Engineer: The surface in question is a patch of strands, loops and helices on a VapC family toxin, from a type II toxin-antitoxin system of TACK group archaea.

The target is: MRLFDTTFIIDLVNGDPGAARLAKTVDEEESFAAISVITVHEYLLGVHLAYTGPKEIQDQLEKARRDMIPYQTIPLTTEIAEESSKVQAQMQRRGETPGLNDLYIASTALTLKLALVTRNAQDFRRIPGLKIETY

The starting minibinder is: ESKEELIRLIRAARKHNGHQNDRQSKGLKSLSISQLEKLFKVFMSQTDDEELKKELKSDFREVKRA

Computed backbone of the complex, before any changes:
């Protein structure tokens, strides 16, 4: 039962063998697979930054949306925002300032009790209670 | 029983939102009852049909009481 971030989607699309093996495992297990709405933002932002022609942008947005179809997208709900306030306060009491996108992604995983799948485990290690899965 | 009824309620809430019924239903059985309850609330926050919301909320309360 997993929440995937942008790094996983990119690695999977680029043919990373570890991402491909995990995707196959998830399909075979029929296990729940989700992404945060923040991941949708990050993945589509990459398209807008890489392309400038209107037709190219539309073509690449369509492709990017297809890449995200296998995942249940989770919105930033009031409950998730409340969790993020608690987590941020815990981190700030330790003198830590989290990046907001990472905070919201982690809070989505914490709220739904999902393991976060990411290439960048280091970015999330300081978030209390977060289960992290690498590939 | 309760888990199966929660899954039915989640599918009903997702169907009203008008997309990806079968594909995004995959894996709901892998979730715990606690996770399913939280996921139901997520889909209810996206539903704008007030009559459907009232019906699904009532059904959800009955499932929790059982």
């Amino acid at each position: 039962m997993r929440l995937f971030d942008t790094t996983f989607i990119i690695d999977l699309v680029n043919g990373d063998p570890g991402a491909a093996r995990l995707a196959k495992t998830v399909d075979e297990e029929e296990s729940f697979a989700a992404i945060s709405v923040i991941t949708v933002h990050e993945y589509l932002l990459g398209v807008h930054l890489a392309y400038t022609g209107p037709k190219e942008i539309q073509d690449q947005l369509e492709k990017a949306r297809r890449d995200m179809i296998p995942y249940q997208t989770i919105p930033l709900t009031t409950e998730i925002a409340e969790e993020s306030s608690k987590v941020q306060a815990q981190m700030q009491r330790r003198g830590e300032t989290p990046g907001l996108n990472d905070l919201y992604i982690a809070s989505t995983a914490l709220t739904l009790k999902l393991a976060l799948v990411t290439r960048n485990a280091q970015d999330f290690r300081r978030i209390p209670g977060l289960k992290i899965e690498t590939y | 029983e309760s888990k199966e009824e929660l899954i039915r309620l989640i599918r009903a809430a997702r169907k009203h939102n008008g997309h990806q019924n079968d594909r995004q239903s995959k894996g709901l059985k892998s979730l715990s009852i606690s996770q399913l309850e939280k996921l139901f609330k997520v889909f209810m926050s996206q539903t704008d049909d007030e009559e459907l919301k009232k019906e699904l909320k009532s059904d959800f309360r009955e499932v929790k009481r059982a």

Analyst: Every structure here is computed, and every change in binding is predicted rather than measured. The starting design, our first running best, has no reliable placement on the target.

Engineer: Round 1 makes the binder replacements G27M and S30W in helix 2. What happens?

Analyst: Predicted binding is reduced. The binder still has no clear position, so no contacts explain why.

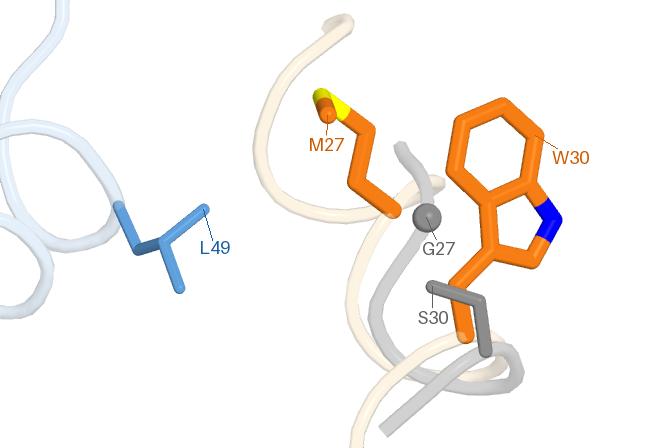
G27M and S30W near target L49, with the old binder laid onto the new pose, old side chains gray, new ones orange and target residues blue. Only one of the repeated predictions is pictured each time, with dashes for its possible hydrogen bonds; a bond that most other predictions lack is treated as absent in the text.

Engineer: And S30A with S34N, in helix 3?

Analyst: The predicted effect is negative, again with no dependable interface to interpret.

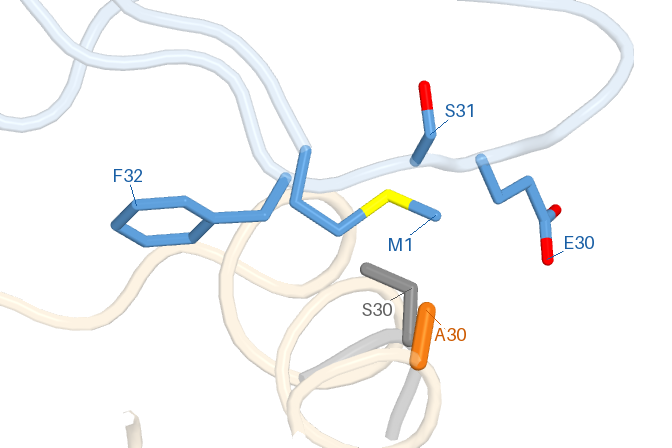
S30A beside target M1, E30, S31 and F32.

Engineer: Round 3 pairs R14Y, in helix 1, with G27L.

Analyst: Predicted affinity is lower, and the placement stays uncertain.

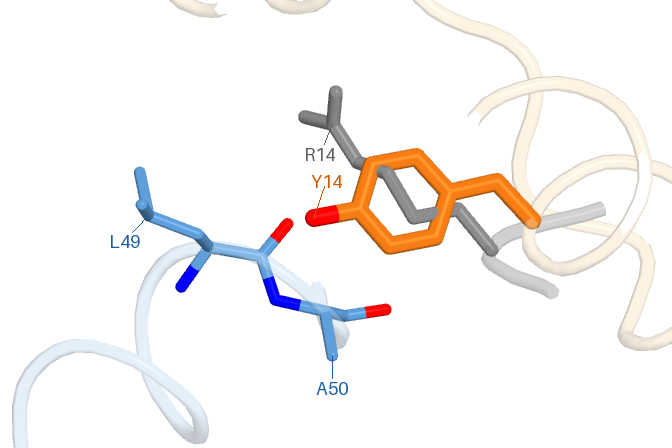
R14Y near target L49 and A50, with the old binder laid onto the new pose.

Engineer: What about G27R with S34D?

Analyst: Predicted binding is improved, making this the running best. R27 forms a salt bridge with target D27, rests against target E30 and S31, and hydrogen-bonds to the latter's backbone. D34 forms a salt bridge with target K113. Complementary charges probably settle the binder, though neither replacement can take sole credit.

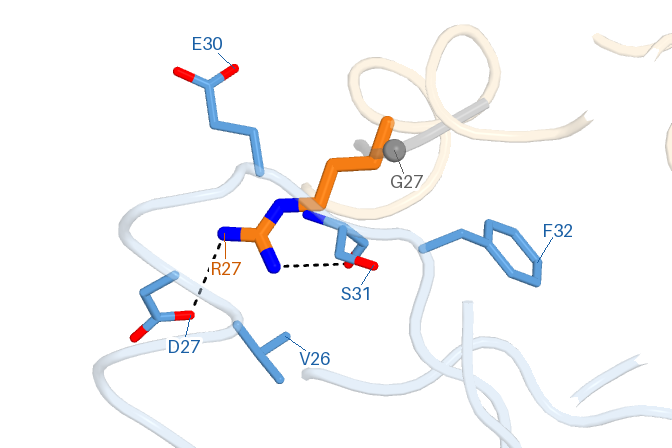
G27R among target D27, E30, S31 and F32.

Engineer: Round 5 tries Q24Y and S30Q. Q24, in helix 2, lies against target F32, A33, Y71 and Q72, hydrogen-bonding to the target backbone at A33 and P70. S30 touches target M1 and bonds to the backbone of target F32.

Analyst: Predicted affinity is far lower, and the defined placement is lost. Tyrosine may be unable to reproduce glutamine's snug backbone bonding, but S30Q could contribute.

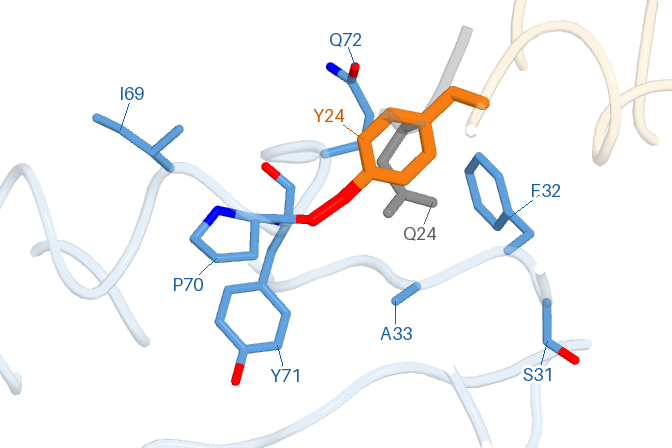
Q24Y among target F32, A33, P70 and Q72.

Engineer: Next come R27L, S30L and L31Y. R27 pairs with target D27, while S30 and the loop residue L31 contact target M1 and F32.

Analyst: The predicted effect is strongly negative, leaving no trustworthy pose. One plausible cause is that leucine cannot keep arginine's salt bridge.

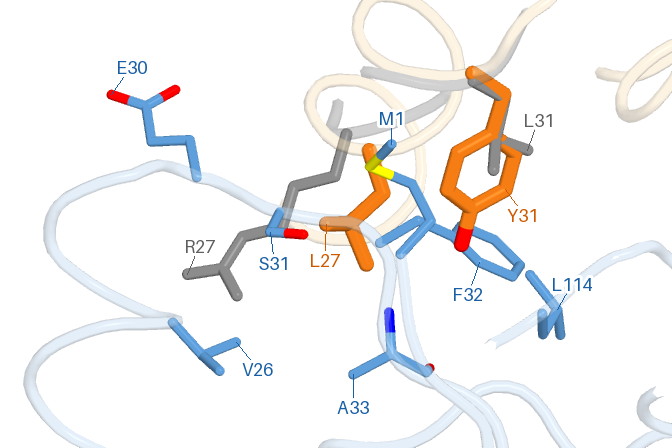
R27L and L31Y near target M1, E30 and F32, with the variant laid onto the earlier pose.

Engineer: Suppose that same arginine and serine become amides, R27Q and S30N?

Analyst: Predicted binding is sharply reduced, with no settled position. Polarity alone apparently cannot substitute for arginine's charge and reach, although S30N confounds that reading.

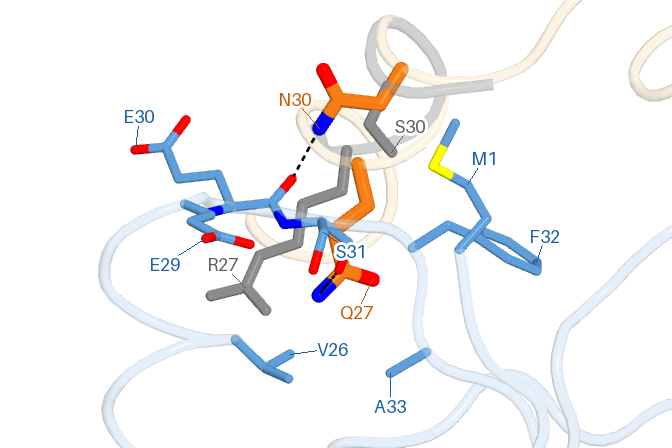
R27Q and S30N beside target M1, E30, S31 and F32.

Engineer: Round 8 is L28Y and Q35L. L28, in helix 2, leans on target F32; Q35, in helix 3, bonds to the backbone of target K113.

Analyst: Predicted affinity is much lower, and the interface becomes uncertain. Tyrosine may crowd the phenylalanine, and leucine's side chain cannot hydrogen-bond.

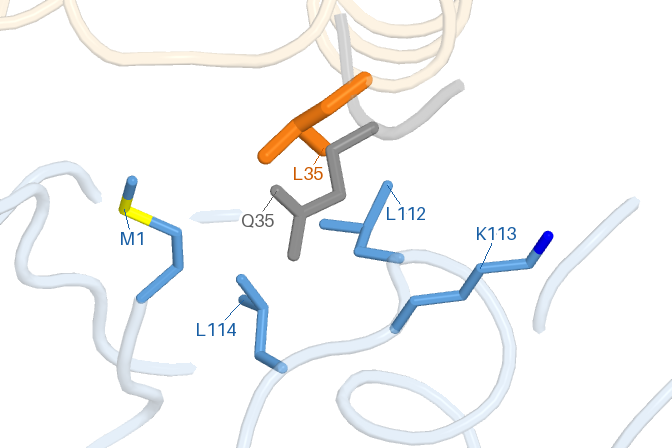
Q35L near target M1, L112, K113 and L114.

Engineer: How about R14F, L31F and L39F? R14 hydrogen-bonds to target Q72, and both L31 and helix 3's L39 touch target F32.

Analyst: The predicted effect is negative. No reliable pose remains; perhaps rigid rings fit around target F32 less well than leucines.

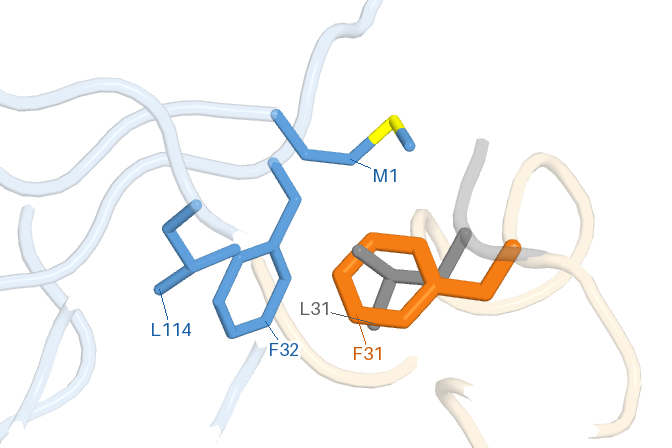
L31F beside target M1, F32 and L114.

Engineer: Round 10 puts K38R and S45T in helix 3. K38 lies against target L112 and K113, and S45 grazes target T77.

Analyst: Predicted affinity is higher, and both carry forward. R38 keeps that packing and bonds to the backbone of target T111, despite the like charge of target K113 nearby. T45 still only grazes. Binder loop residues H19 and N21 gain hydrogen bonds, H19 to target Q72 and N21 to the target backbone at I69 and Y71. The added bonding may explain the gain.

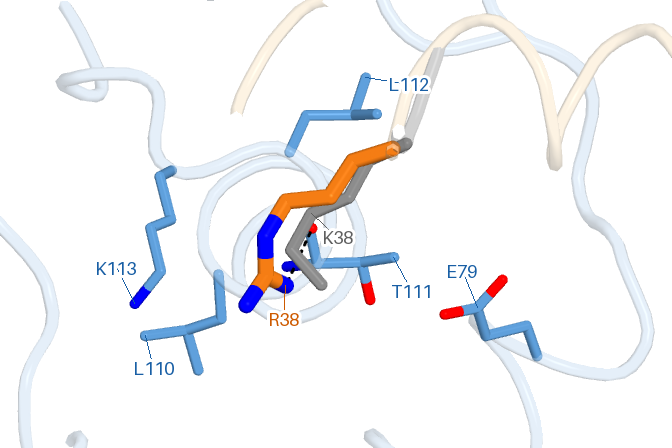
K38R near target T111, L112 and K113.

Engineer: Then R14T, S30K and T47V? R14 bonds to target Q72, S30 contacts target M1 and F32, and loop residue T47 has no lasting contact.

Analyst: The predicted effect is positive, so all join the running best. K30 loses serine's backbone bond but lies against target M1 and E30. T14 and V47 make no steady contact, while binder F43 gains target I74. Better packing may outweigh the lost bonds.

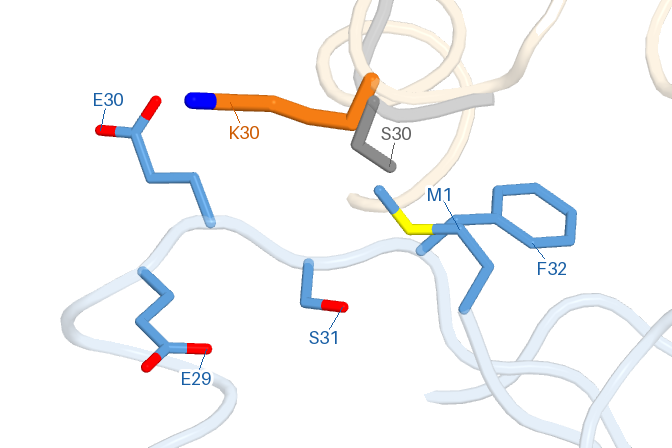
S30K beside target M1, E29 and E30.

Engineer: Round 12 combines L31K and F43L. L31 touches target M1 and F32; F43, in helix 3, covers target Q72, I74 and P75.

Analyst: Predicted binding is greatly reduced, with no clear placement. Putting charge against a nonpolar patch and shrinking the side chain at 43 could both cost packing.

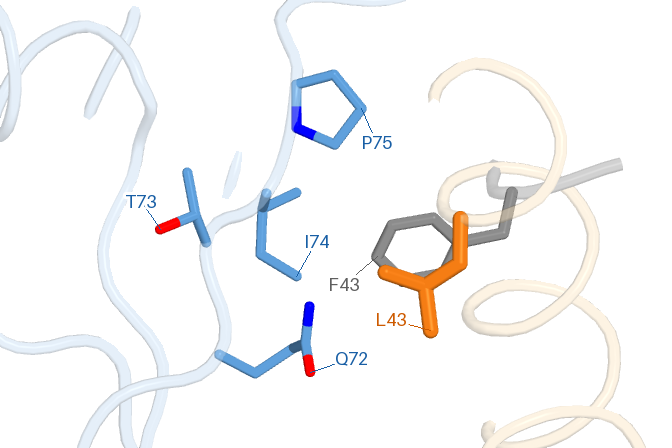
F43L beside target Q72, I74 and P75.

Engineer: What of E1S, R38A and M44A? Only R38 engages the target, at T111, L112 and K113.

Analyst: Predicted binding is improved, and all are kept. A38 touches target L112, binder Q35 gains target M1, and S1 and A44 stay out of contact. Relief from repulsion by target K113 may help, though R38A is not isolated.

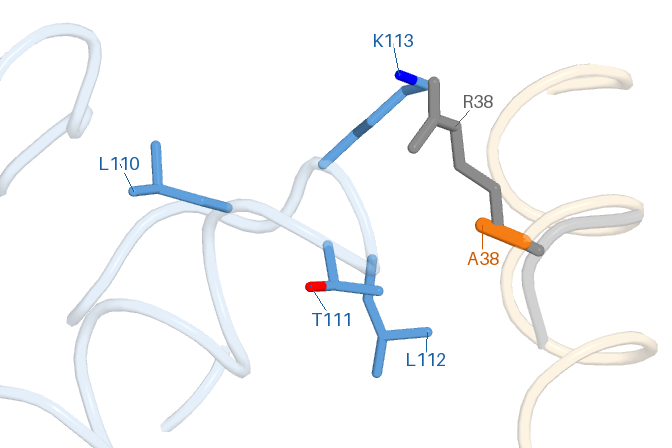
R38A near target T111, L112 and K113.

Engineer: Round 14 brings Q24N, D34M and A38D. Q24 bonds to the target backbone, D34 touches target K113, and A38 touches target L112.

Analyst: The predicted effect is strongly negative. N24 keeps the backbone bonds but loses target Y71, M34 disengages, and binder K30 loses target M1. D38 forms a salt bridge with target K113, which seemingly cannot offset the looser packing.

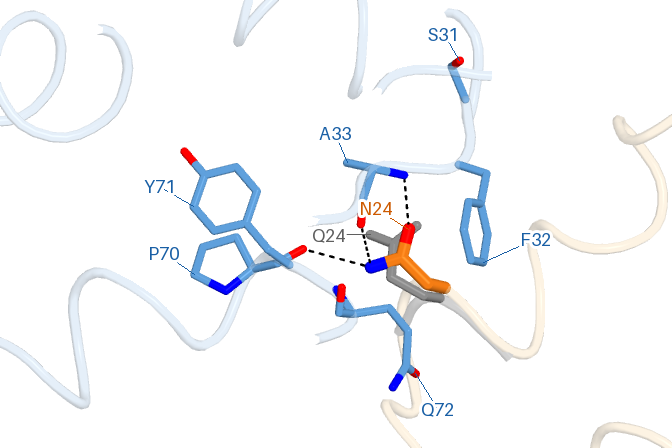
Q24N among target F32, A33, P70 and Y71.

Engineer: And Q20Y with F43Y? Loop residue Q20 brushes target Q72, while F43 covers target Q72, I74 and P75.

Analyst: Predicted binding is essentially unchanged, so the running best stands. Y43 keeps the packing and hydrogen-bonds to target Q72 and the backbone of target T73. However, Y20 has no steady contact and binder N21 loses target Q72, so gains and losses may cancel.

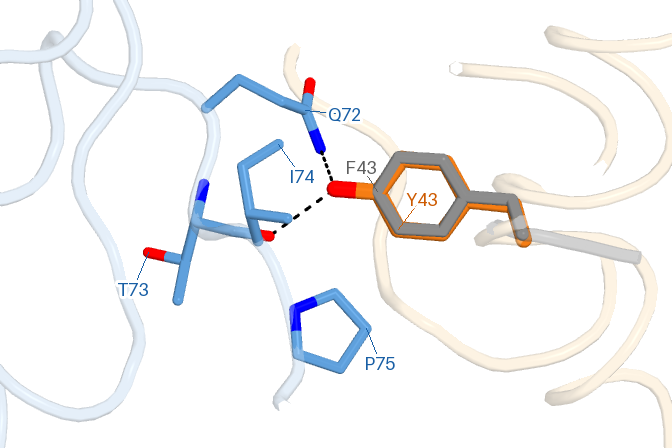
F43Y beside target Q72, T73, I74 and P75.

Engineer: Round 16 has N21M, R27Y and V42F. N21 bonds to target I69, Y71 and Q72, R27 pairs with target D27, and V42, in helix 3, meets target P75.

Analyst: Predicted affinity is far lower, without a dependable pose. Losing polar anchors is a likely cause, and bulk at 42 may add to it.

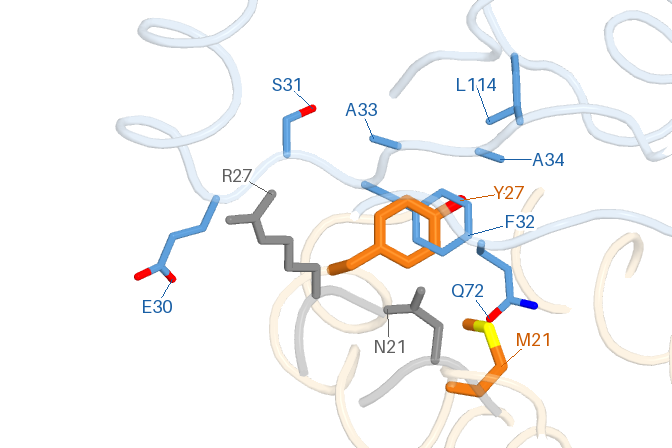
R27Y and N21M near target E30, F32 and Q72, with the variant laid onto the earlier pose.

Engineer: What do H19A and E62A do? H19 bonds to target Q72 through its own backbone; E62, in helix 4, has no stable contact.

Analyst: The predicted effect is about neutral, and neither is kept. A19 retains the backbone bond, which suggests the histidine ring is dispensable.

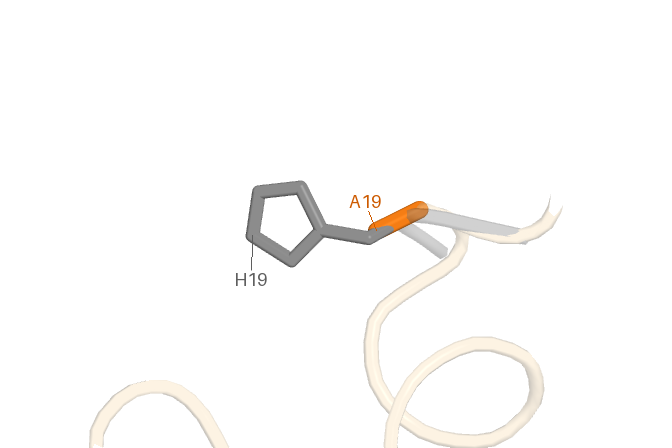
H19A, with no target residue close enough to draw.

Engineer: Round 18 tries H19S, A38W and T45Q. The old residues respectively bond to target Q72, touch target L112 and skim target T77.

Analyst: Predicted binding is much reduced. W38 reaches target E79, T111 and L112, but binder D34 loses target K113, S19 only brushes target Q72, and Q45 has no steady contact. The large ring may displace neighbouring contacts.

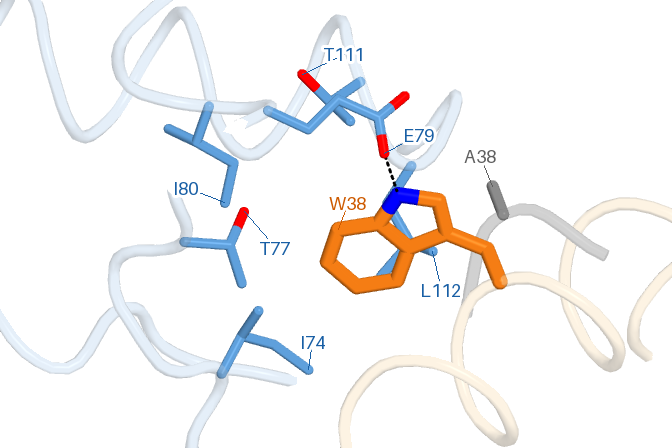
A38W among target E79, T111 and L112.

Engineer: And F43Y with E51K? F43 sits on target Q72, I74 and P75; E51, in helix 4, has no lasting contact.

Analyst: Predicted affinity is lower. Y43 again bonds to target Q72 and T73, while binder N21 loses target Q72 and binder L39 loses target F32. Those losses may matter, but K51 makes no steady contact, so its part is unexplained.

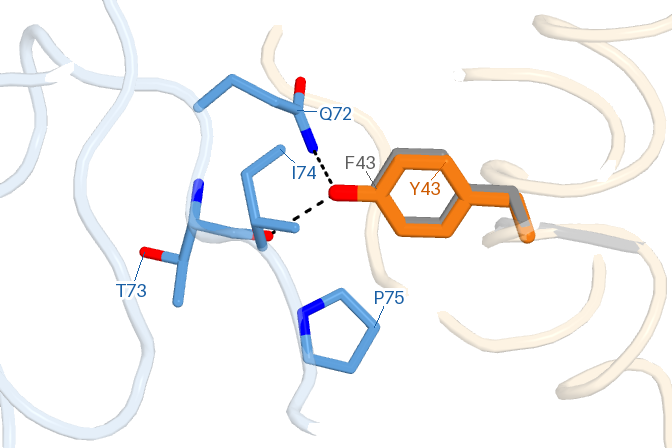
F43Y near target Q72, T73, I74 and P75.

Engineer: Which design is best overall?

Analyst: The one from round 13, with a confidently modelled interface and far higher predicted affinity than the start. It carries E1S, R14T, G27R, S30K, S34D, K38A, M44A, S45T and T47V.

Its sequence is: SSKEELIRLIRAATKHNGHQNDRQSKRLKKLSIDQLEALFKVFATQVDDEELKKELKSDFREVKRA

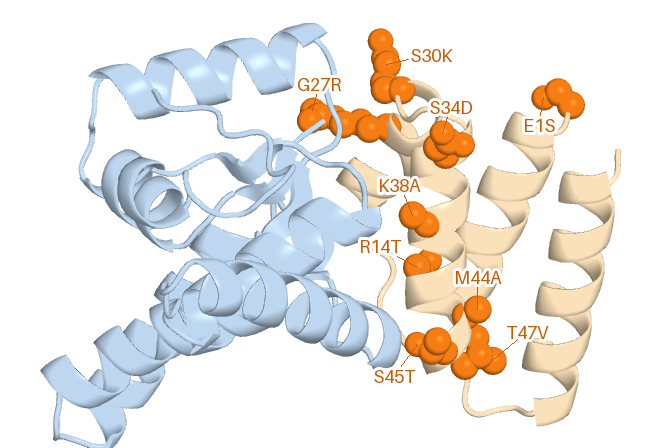
The final complex, with the target pale blue, the binder pale orange and side chains that differ from the start as orange spheres.

Engineer: So what does this target want from a binder?

Analyst: The predictions favor nonpolar packing surrounded by polar anchors. Binder leucines 28, 31 and 39 gather around target F32, while V42 and an aromatic ring at 43 cover target P75. Binder R23 and R27 pair with target D27, and the amides N21, Q24 and Q35 hydrogen-bond to target backbone. At the edges, binder K30 meets target M1 and E30, D34 meets target K113, and a small alanine suffices at 38.

They disfavor replacing R27 or Q24, putting aromatics in place of those leucines, charge at 31, and tryptophan or aspartate at 38. Because the replacements come in groups, each of these preferences is an inference.